Client: The target is large ribosomal subunit protein uL18 from Clostridium botulinum.

Target sequence: MFKKVDKKASRTKRHLRVRKKVFGTPDRPRLSVFRSEKNIYAQIIDDVNAVTIVAASSLDKEFSTNGGNKEGAKLVGAAVAKKAIEKGITEVVFDRGGYVYHGRVQELAEGAREAGLKF

Starting antibody Fv: VH: EVQLVESGAEVKKPGSSVKVSCKASGDTSDYPIFSWVRQAPGQGLEWMGGIVLGIDYTNYAQKFQGRVTITADESTSTAYMELSSLRSEDTAVYYCARKEITPIGPFGLVISFGVWGQGTTVTVSS VL: QSALTQPASVSGSLGQSVTISCTGSSSINIGYNDVSWYQQHPGKAPNLMIYDTNRASGVSNRFSGSKSGNTASLTISGLQAEDEADYYCSSLEGGKYTVFGGGTKLTVL

Here is the predicted structure of the unmutated complex.
């Protein structure tokens, strides 16, 4: 009964706006976030060469984590950051994907920062 | 549809510099990516470097680091490549090329050089 | 010296098939990086034929690309005289430097 606002359309509009200002390079790639009701995904992307350098998600078998909560999101953020650092990447441009910087998105970013990524 | 038109042929002396232009038309990308590729007579293709318009990012092949400068004018959609301290072995055709990002299925992307300029012949002789 | 190794030349008769190989190195892993193939006729700019394993728009289905291990292959079937050209592969070295193979001259007999 409770769908007053088309949140998907609103988020898509915000993501397009953010995406235009954010562009990943090989030396400073883009940390991209996507979330669903049950899962959260992170990618570190070189937009110059259209390459996903590393990725992590709550579905990764080594985590066995709940992507629907903040604790799982933080683990995913830490995991993608550790993979990036293993490849010599220490700085990223954060792409919050049109999401408000809050909740699971914020925890993912904090996990990545705690693991050593600068942004 | 993107088209690339390069500046005309150049004859240069050793020790001088050359600046080649590449004007793009029909390009609607927010961050178009241009590269410079040269080909000496009878030789293969050699990537020199590239530029992303919109964020002032350049990347140069190690062989040309310190001698090549790639710039762009976003208002005219024109990229420039300047090569300094010219030598006779710099005699070549200099191509500009536009990177294309092509979807391959719902999640995959592939990058390639889908659009090329006609080439600028630069001759370095004393 | 290219980090992508191609044969210097290949030949085939009209109507036959040829395959041009492109092998990576310790610095270029064809299995992980995209590869692309370009045809160049004398005096003309290169023309994109294959992006990774897919044909570019307008390219004849006689051209096909494949990858196995650290080797990409361009196969041209039903050879025609117009296929006589130089062919280059390209990929990434170190995740950010574009590299072309040394090129392969195709002669149609």
């Amino acid at each position: 009964m409770f769908k007053k606002v088309d949140k998907k359309a609103s988020r898509t509009k915000r993501h397009l706006r953010v995406r235009k200002k954010v562009f990943g390079t090989p030396d400073r790639p883009r940390l991209s976030v996507f979330r669903s009701e049950k899962n959260i995904y992170a990618q570190i992307i070189d937009d110059v060469n259209a390459v996903t350098i590393v990725a992590a998600s709550s579905l990764d078998k080594e985590f066995s984590t709940n992507g629907g909560n903040k604790e799982g999101a933080k683990l995913v953020g830490a995991a993608v950051a550790k993979k990036a650092i293993e490849k010599g990447i220490t700085e990223v441009v954060f792409d919050r994907g049109g999401y408000v910087y809050h909740g699971r998105v914020q925890e993912l970013a904090e996990g990545a920062r705690e693991a050593g990524l600068k942004f | 549809e993107v088209q690339l038109v390069e500046s005309g042929a150049e004859v240069k002396k050793p020790g001088s510099s050359v600046k080649v232009s590449c004007k793009a038309s029909g390009d609607t990308s927010d961050y178009p990516i241009f590269s410079w590729v040269r080909q000496a007579p009878g030789q293969g293709l050699e990537w020199m470097g590239g530029i992303v318009l919109g964020i002032d990012y350049t990347n140069y092949a190690q062989k040309f680091q310190g001698r090549v400068t790639i710039t762009a004018d976003e208002s005219t959609s024109t990229a420039y490549m300047e090569l300094s301290s010219l030598r006779s072995e710099d005699t070549a055709v200099y191509y500009c090329a536009r990177k294309e990002i092509t979807p391959i299925g719902p999640f995959g992307l592939v990058i390639s050089f889908g659009v090329w300029g006609q080439g600028t012949t630069v001759t370095v002789s004393s | 010296q290219s980090a992508l190794t191609q044969p210097a030349s290949v030949s085939g008769s009209l109507g036959q098939s040829v395959t041009i190989s492109c092998t990576g190195s310790s610095s270029i892993n064809i299995g992980y990086n995209d590869v692309s193939w370009y045809q160049q006729h004398p005096g003309k700019a290169p023309n994109l034929m294959i992006y990774d394993t897919n044909r570019a728009s307008g390219v004849s289905n006689r051209f096909s690309g494949s990858k196995s291990g650290n080797t990409a292959s361009l196969t041209i079937s039903g050879l025609q005289a117009e296929d006589e050209a130089d062919y280059y592969c390209s990929s990434l070295e170190g995740g950010k430097y574009t590299v072309f193979g040394g090129g392969t001259k195709l002669t149609v007999l």

Consultant: Every structure and binding effect here is computed, not measured.

Client: The first round is VH Lys99→Thr, numbering sequentially along each chain. This CDR-H3 lysine hydrogen-bonds to target Asn49. Is the variant predicted to improve on the start?

Consultant: No, it is a predicted step backward. It has no reliable pose, but threonine is probably too short to keep that bond.

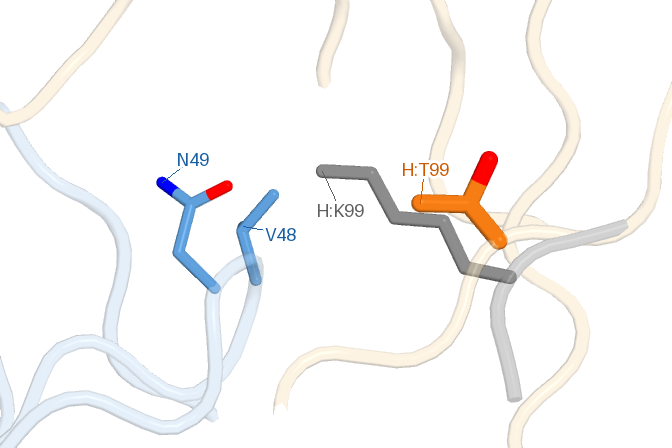
VH Lys99→Thr is overlaid on the earlier pose, with the old side chain gray, the new one orange, and target Val48 and Asn49 blue. These views use one predicted model apiece and draw its polar contacts as dashes; some don't hold up in repeat predictions, and the text doesn't count them.

Client: Next come VH Lys99→His and VL Leu92→Thr. The CDR-L3 leucine rests against target Asn49, the lysine's partner. Does the variant lose or gain affinity?

Consultant: It loses predicted affinity. The geometry is uncertain, and either edit could disturb the hold on that asparagine.

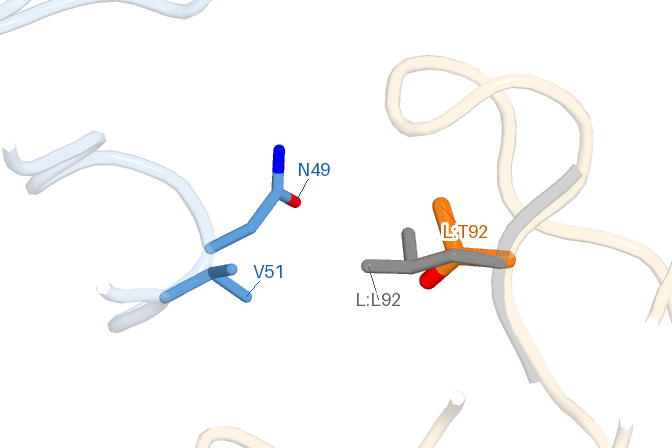
VL Leu92→Thr is overlaid near target Asn49 and Val51.

Client: Consider VH Tyr31→Phe with VH Tyr57→Leu. The first tyrosine, in CDR-H1, touches target Lys20 and Phe23 and hydrogen-bonds to the Lys20 backbone. The second, in CDR-H2, covers target Thr25, Pro26 and Val48. Does the pair raise, lower or preserve binding?

Consultant: It lowers predicted binding. Losing one tyrosine's hydroxyl or the other's broad ring could explain it, but there is no dependable structure to check.

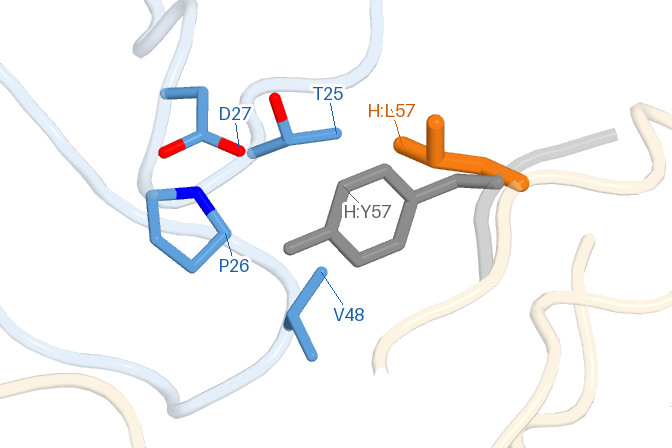
VH Tyr57→Leu is overlaid near target Thr25, Pro26 and Val48.

Client: VL Lys96, in CDR-L3, lies against target Pro26 and forms a salt bridge with target Asp27. Is VL Lys96→Leu beneficial, detrimental or neutral?

Consultant: Detrimental, by prediction. Leucine's placement is unclear, but it can offer the aspartate neither a charge nor a hydrogen bond, which is the likely cost.

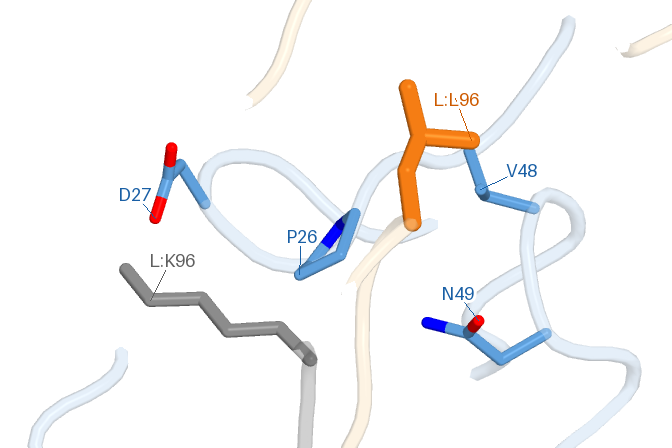
VL Lys96→Leu is overlaid near target Pro26 and Asp27.

Client: VH Tyr31→His changes the ring beside target Lys20 and Phe23, while VH Leu109→Tyr changes a CDR-H3 contact with target Ala50. Is this an improvement?

Consultant: No, it is predicted to be roughly equal, so the start remains the working design. No trustworthy pose shows whether both edits are harmless or one offsets the other.

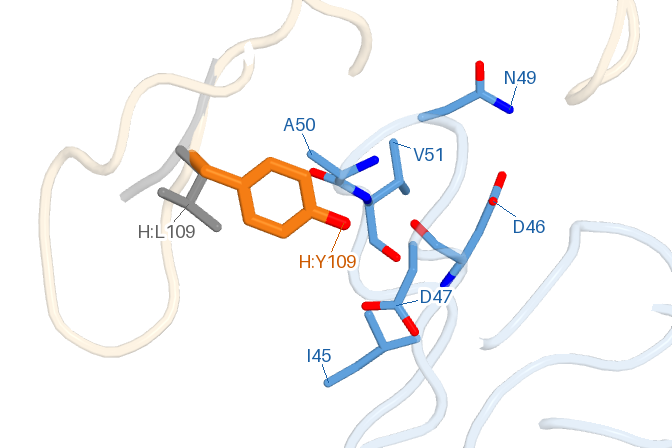
VH Leu109→Tyr is overlaid near target Asn49, Ala50 and Val51.

Client: VH Tyr31→Phe returns, removing the hydroxyl near target Lys20, alongside VH Ile111→Leu. That CDR-H3 isoleucine meets target Asn49 and Ala50. Is affinity lost or gained?

Consultant: Neither, in the prediction, and neither edit is kept. The contacts are uncertain, but the result hints that the hydroxyl is dispensable and that VH Tyr57→Leu is the costlier edit in the third round.

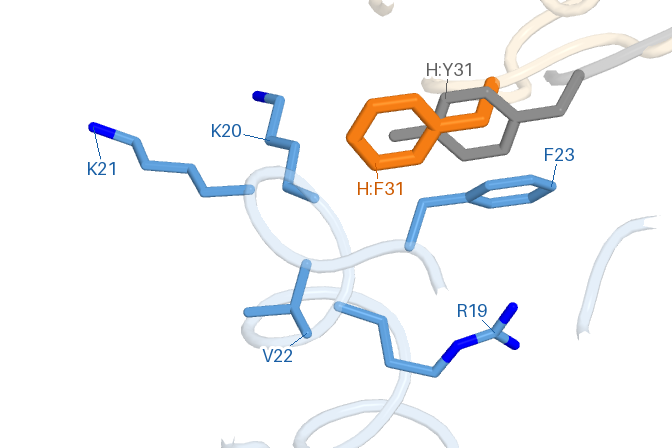
VH Tyr31→Phe appears with target Lys20, Lys21 and Phe23.

Client: Consider VL Gly95→Arg in CDR-L3, where glycine only grazes target Asp46 and Asn49. Does it raise, lower or preserve binding?

Consultant: It raises predicted binding and enters the working design. The arginine hydrogen-bonds to the backbone of target Pro26, and its own backbone bonds to target Asn49. The gain probably comes from a long hydrogen-bond donor reaching a carbonyl that glycine cannot.

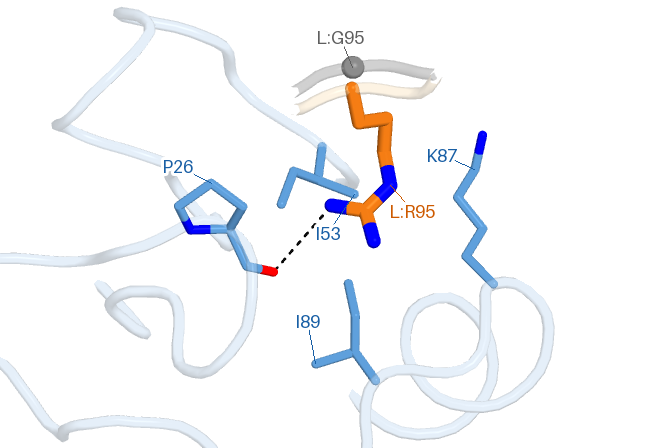
VL Gly95→Arg appears with target Pro26, Ile53, Lys87 and Ile89, with the old binder overlaid on the new pose.

Client: Now take VH Lys99→Val with VL Tyr32→Leu. The lysine bonds to target Asn49, while the CDR-L1 tyrosine contacts target Val51 and bonds to the backbone of target Thr52. Beneficial, detrimental or neutral?

Consultant: Strongly detrimental to predicted binding. No clear pose emerges, but neither new side chain can hydrogen-bond, so two polar anchors may vanish together.

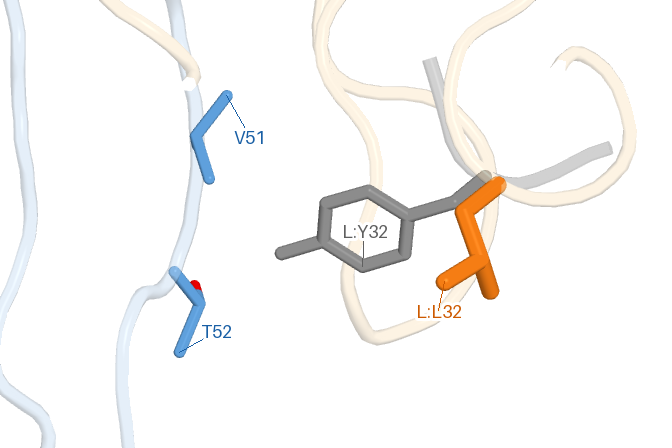
VL Tyr32→Leu is overlaid near target Val51 and Thr52.

Client: In CDR-H3, VH Gly108→Arg comes with VH Ile111→Ala. The glycine has no lasting target contact, and the isoleucine sits against target Asn49. Does this improve on the working design?

Consultant: Yes, it is a predicted improvement, and both edits carry forward. Alanine still meets that asparagine and arginine finds no steady partner, so the contacts explain neither the gain nor which edit supplies it.

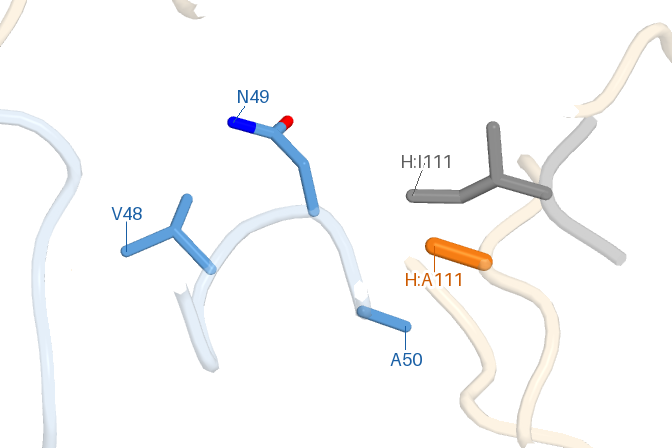
VH Ile111→Ala appears with target Val48, Asn49 and Ala50.

Client: Next are VH Gly54→Met and VH Lys99→Leu. The CDR-H2 glycine makes no stable contact, while the lysine now bonds to both target Asn49 and the backbone of target Val48. Does affinity fall or rise?

Consultant: Predicted affinity falls sharply, with no settled pose. Leucine's inability to make either bond is a plausible cause, though replacing the glycine could also strain its loop.

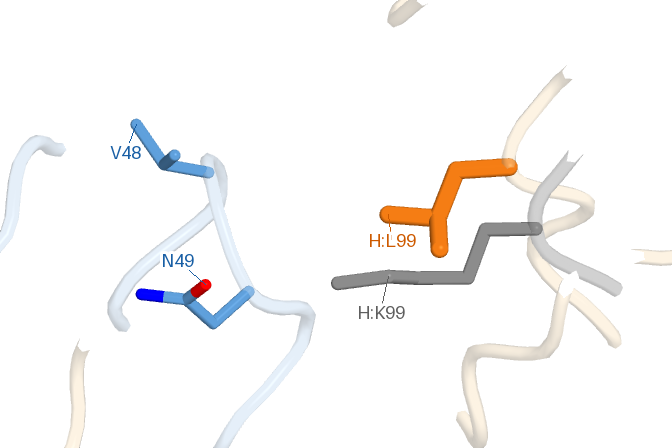
VH Lys99→Leu appears with target Val48 and Asn49.

Client: Consider VH Tyr57→Leu with VL Lys96→Asp, replacing the ring over target Thr25, Pro26 and Val48 and the salt bridge to target Asp27. Is binding raised, lowered or preserved?

Consultant: Predicted binding is greatly lowered. The arrangement is unresolved, but the new aspartate may repel the target's, on top of reduced packing from leucine.

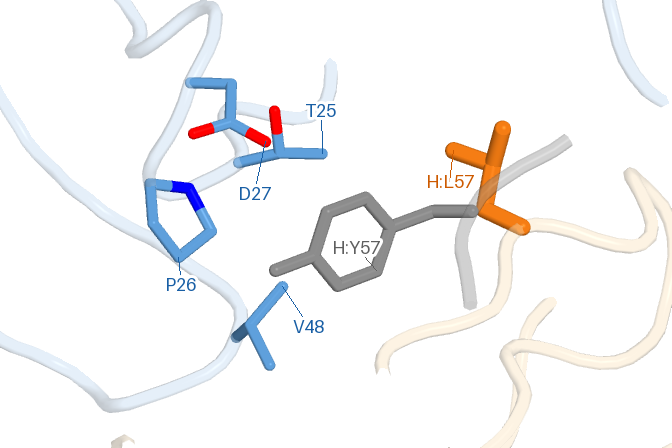
VH Tyr57→Leu is overlaid near target Thr25, Pro26, Asp27 and Val48.

Client: VH Asp30, in CDR-H1, brushes target Lys20 and Lys21, and VL Leu92 contacts target Asn49. Is VH Asp30→Gln with VL Leu92→Thr beneficial, detrimental or neutral?

Consultant: Detrimental, as computed. Glutamine skims target Arg19, Lys20 and Lys21, and threonine keeps the asparagine contact, so the contacts reveal little. Losing a negative charge beside basic residues might matter, as might losing leucine's bulk.

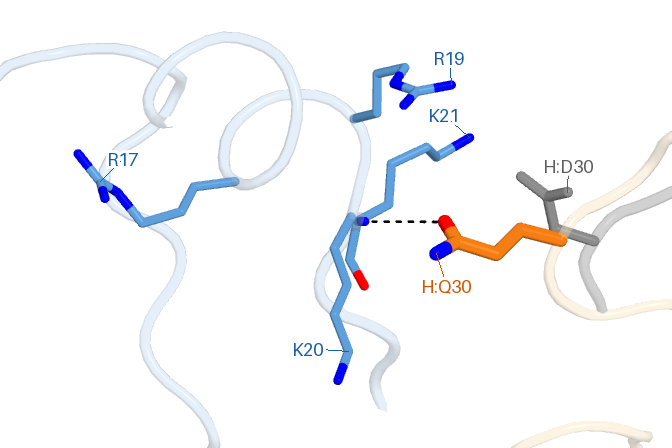
VH Asp30→Gln appears with target Arg17, Arg19, Lys20 and Lys21.

Client: This round pairs VH Leu109→Ala with VL Lys96→Tyr. The leucine now hardly reaches target Ala50, while the lysine touches target Pro26 and pairs with target Asp27. Is it an improvement?

Consultant: Yes, a predicted improvement, and both edits join the working design. Tyrosine lies against target Pro26 and Asp27 and hydrogen-bonds to the aspartate, while the new alanine's contact stays marginal. VL Arg95 also gains packing against target Pro26 and a bond to the backbone of target Lys87. Tyrosine may work where leucine does not because it combines packing with a donor, though its share of the gain is not isolated.

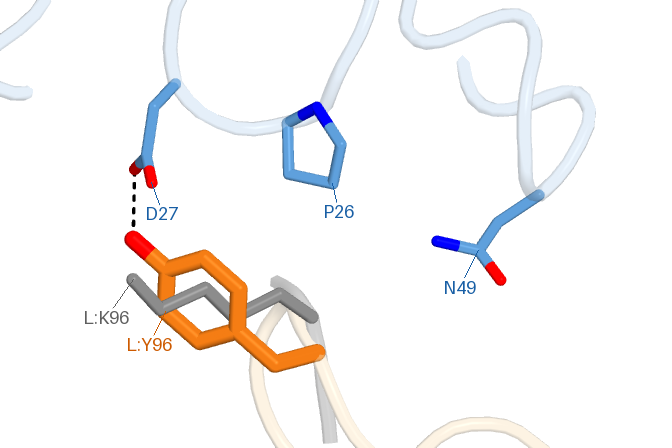
VL Lys96→Tyr appears with target Pro26, Asp27 and Asn49.

Client: VH Lys99→Phe replaces the donor to target Val48 and Asn49, and VH Val110→Phe enlarges a CDR-H3 residue that grazes target Ala50. Is affinity lost or gained?

Consultant: Much predicted affinity is lost. Both rings make only glancing contact, and the lysine's bonds disappear. VH Phe107 loses its backbone bond to target Gln43, VH Ala111 leaves target Asn49, and VL Arg95 trades packing on target Pro26 for a bond to its backbone. The added bulk may displace CDR-H3.

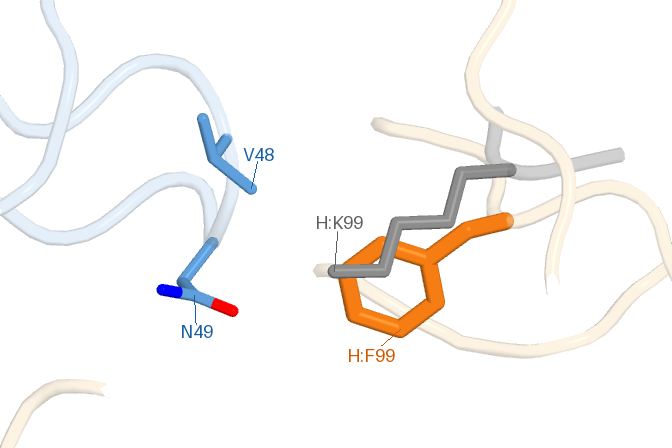
VH Lys99→Phe appears with target Val48 and Asn49.

Client: Consider VH Asp30→Asn with VH Tyr57→Met. The aspartate lightly touches target Lys21, and the tyrosine still covers target Thr25, Pro26 and Val48. Do they raise, lower or preserve binding?

Consultant: They lower predicted binding severely and leave the pose uncertain. Flexible methionine may be a poor substitute for a flat ring, although the lost charge could contribute.

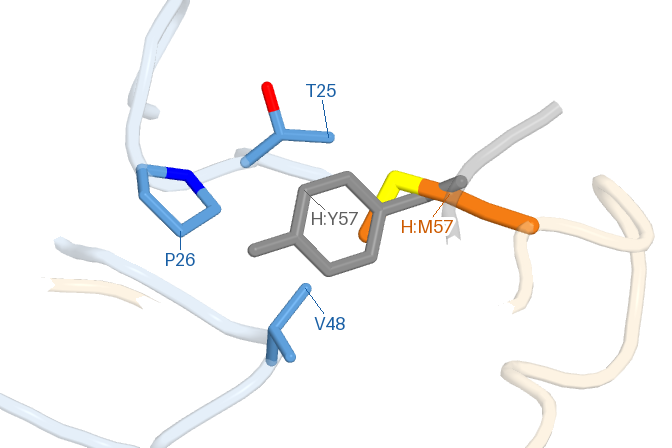
VH Tyr57→Met appears with target Thr25, Pro26 and Val48.

Client: VH Ile33, in CDR-H1, nestles against target Phe23 and Val48. Which label fits VH Ile33→Arg: beneficial, detrimental or neutral?

Consultant: Neutral in the prediction, so isoleucine stays. Arginine keeps the phenylalanine contact and bonds to the backbones of target Asp47 and Val48, but VH Lys99 loses its own bond to that valine. VH Val52 gains contact with target Val48, and VL Arg95 shifts its packing from target Pro26 to Ile53. The gains and losses seem to cancel.

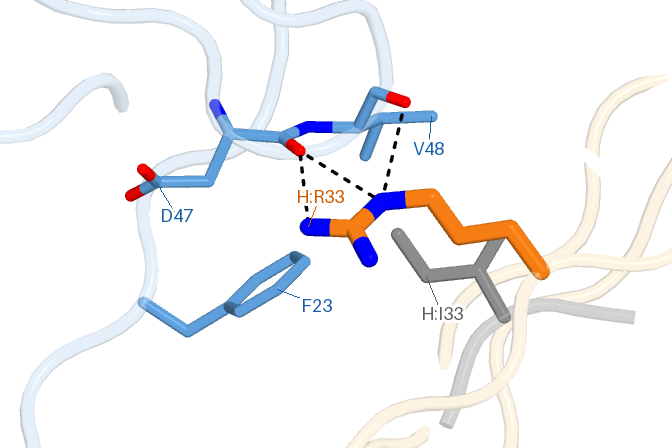
VH Ile33→Arg appears with target Phe23, Asp47 and Val48.

Client: Take VL Asp34→Glu with VL Arg95→Gln. The CDR-L1 aspartate skims target Ala50. The arginine contacts target Pro26 and Ile89 and has hydrogen bonds with target Asn49 and Lys87. Does the variant lose or gain affinity?

Consultant: It loses predicted affinity. Glutamate finds no steady partner, glutamine only brushes target Asp46, Asn49, Val51 and Lys87, and VL Tyr96 loses its hold on target Asp27. Losing arginine's reach is the likelier cause, though the edits come together.

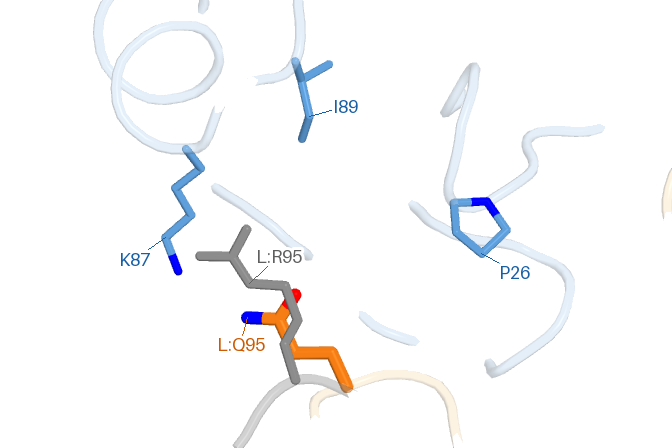
VL Arg95→Gln appears with target Pro26, Lys87 and Ile89.

Client: Which design ranks best overall?

Consultant: The one carrying VH Gly108→Arg, Leu109→Ala and Ile111→Ala with VL Gly95→Arg and Lys96→Tyr. It is predicted to bind far better than the start, with moderate confidence in its modelled interface.

Its sequence is: VH: EVQLVESGAEVKKPGSSVKVSCKASGDTSDYPIFSWVRQAPGQGLEWMGGIVLGIDYTNYAQKFQGRVTITADESTSTAYMELSSLRSEDTAVYYCARKEITPIGPFRAVASFGVWGQGTTVTVSS VL: QSALTQPASVSGSLGQSVTISCTGSSSINIGYNDVSWYQQHPGKAPNLMIYDTNRASGVSNRFSGSKSGNTASLTISGLQAEDEADYYCSSLEGRYYTVFGGGTKLTVL

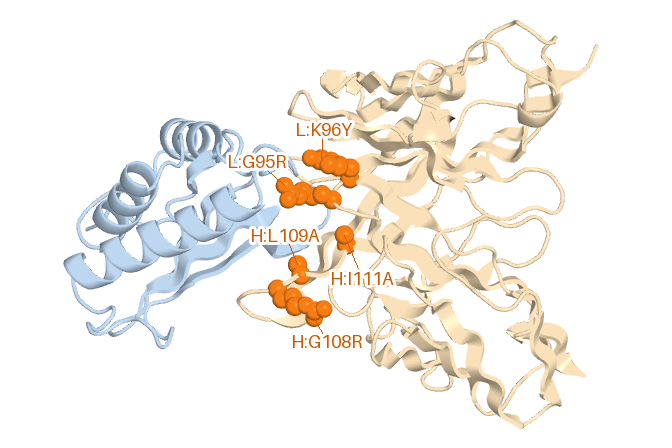
The whole complex shows the target in pale blue and the binder in pale orange, with side chains that differ from the start as orange spheres.

Client: What does this target want from a binder?

Consultant: The predictions favor long hydrogen-bond donors and aromatic packing against two target loops, Lys20 to Asp27 and Asp47 to Asn49. They favor lysine at VH 99 for target Val48 and Asn49, and arginine at VL 95 to reach backbone carbonyls, each supported by a single edit. At VL 96 they favor a donor for target Asp27, with tyrosine in the best design. Tyrosine at VH 57 also looks important, though that evidence comes from paired edits.

Around these, VH Tyr31, Ile33, Val52 and Ile55 gather on target Phe23, and VH Phe107 lies against target Phe34, Tyr41 and Gln43. VL Leu92 meets target Asn49, VH Ile101 meets target Ala50, and alanine suffices at VH 109 and 111.

The predictions argue against short, nonpolar or ring side chains at VH 99, leucine or aspartate at VL 96, and giving up the ring at VH 57. Extra hydrogen bonds are not enough in themselves: at VH 33 they come with a neighbor's lost bond and bring no predicted gain.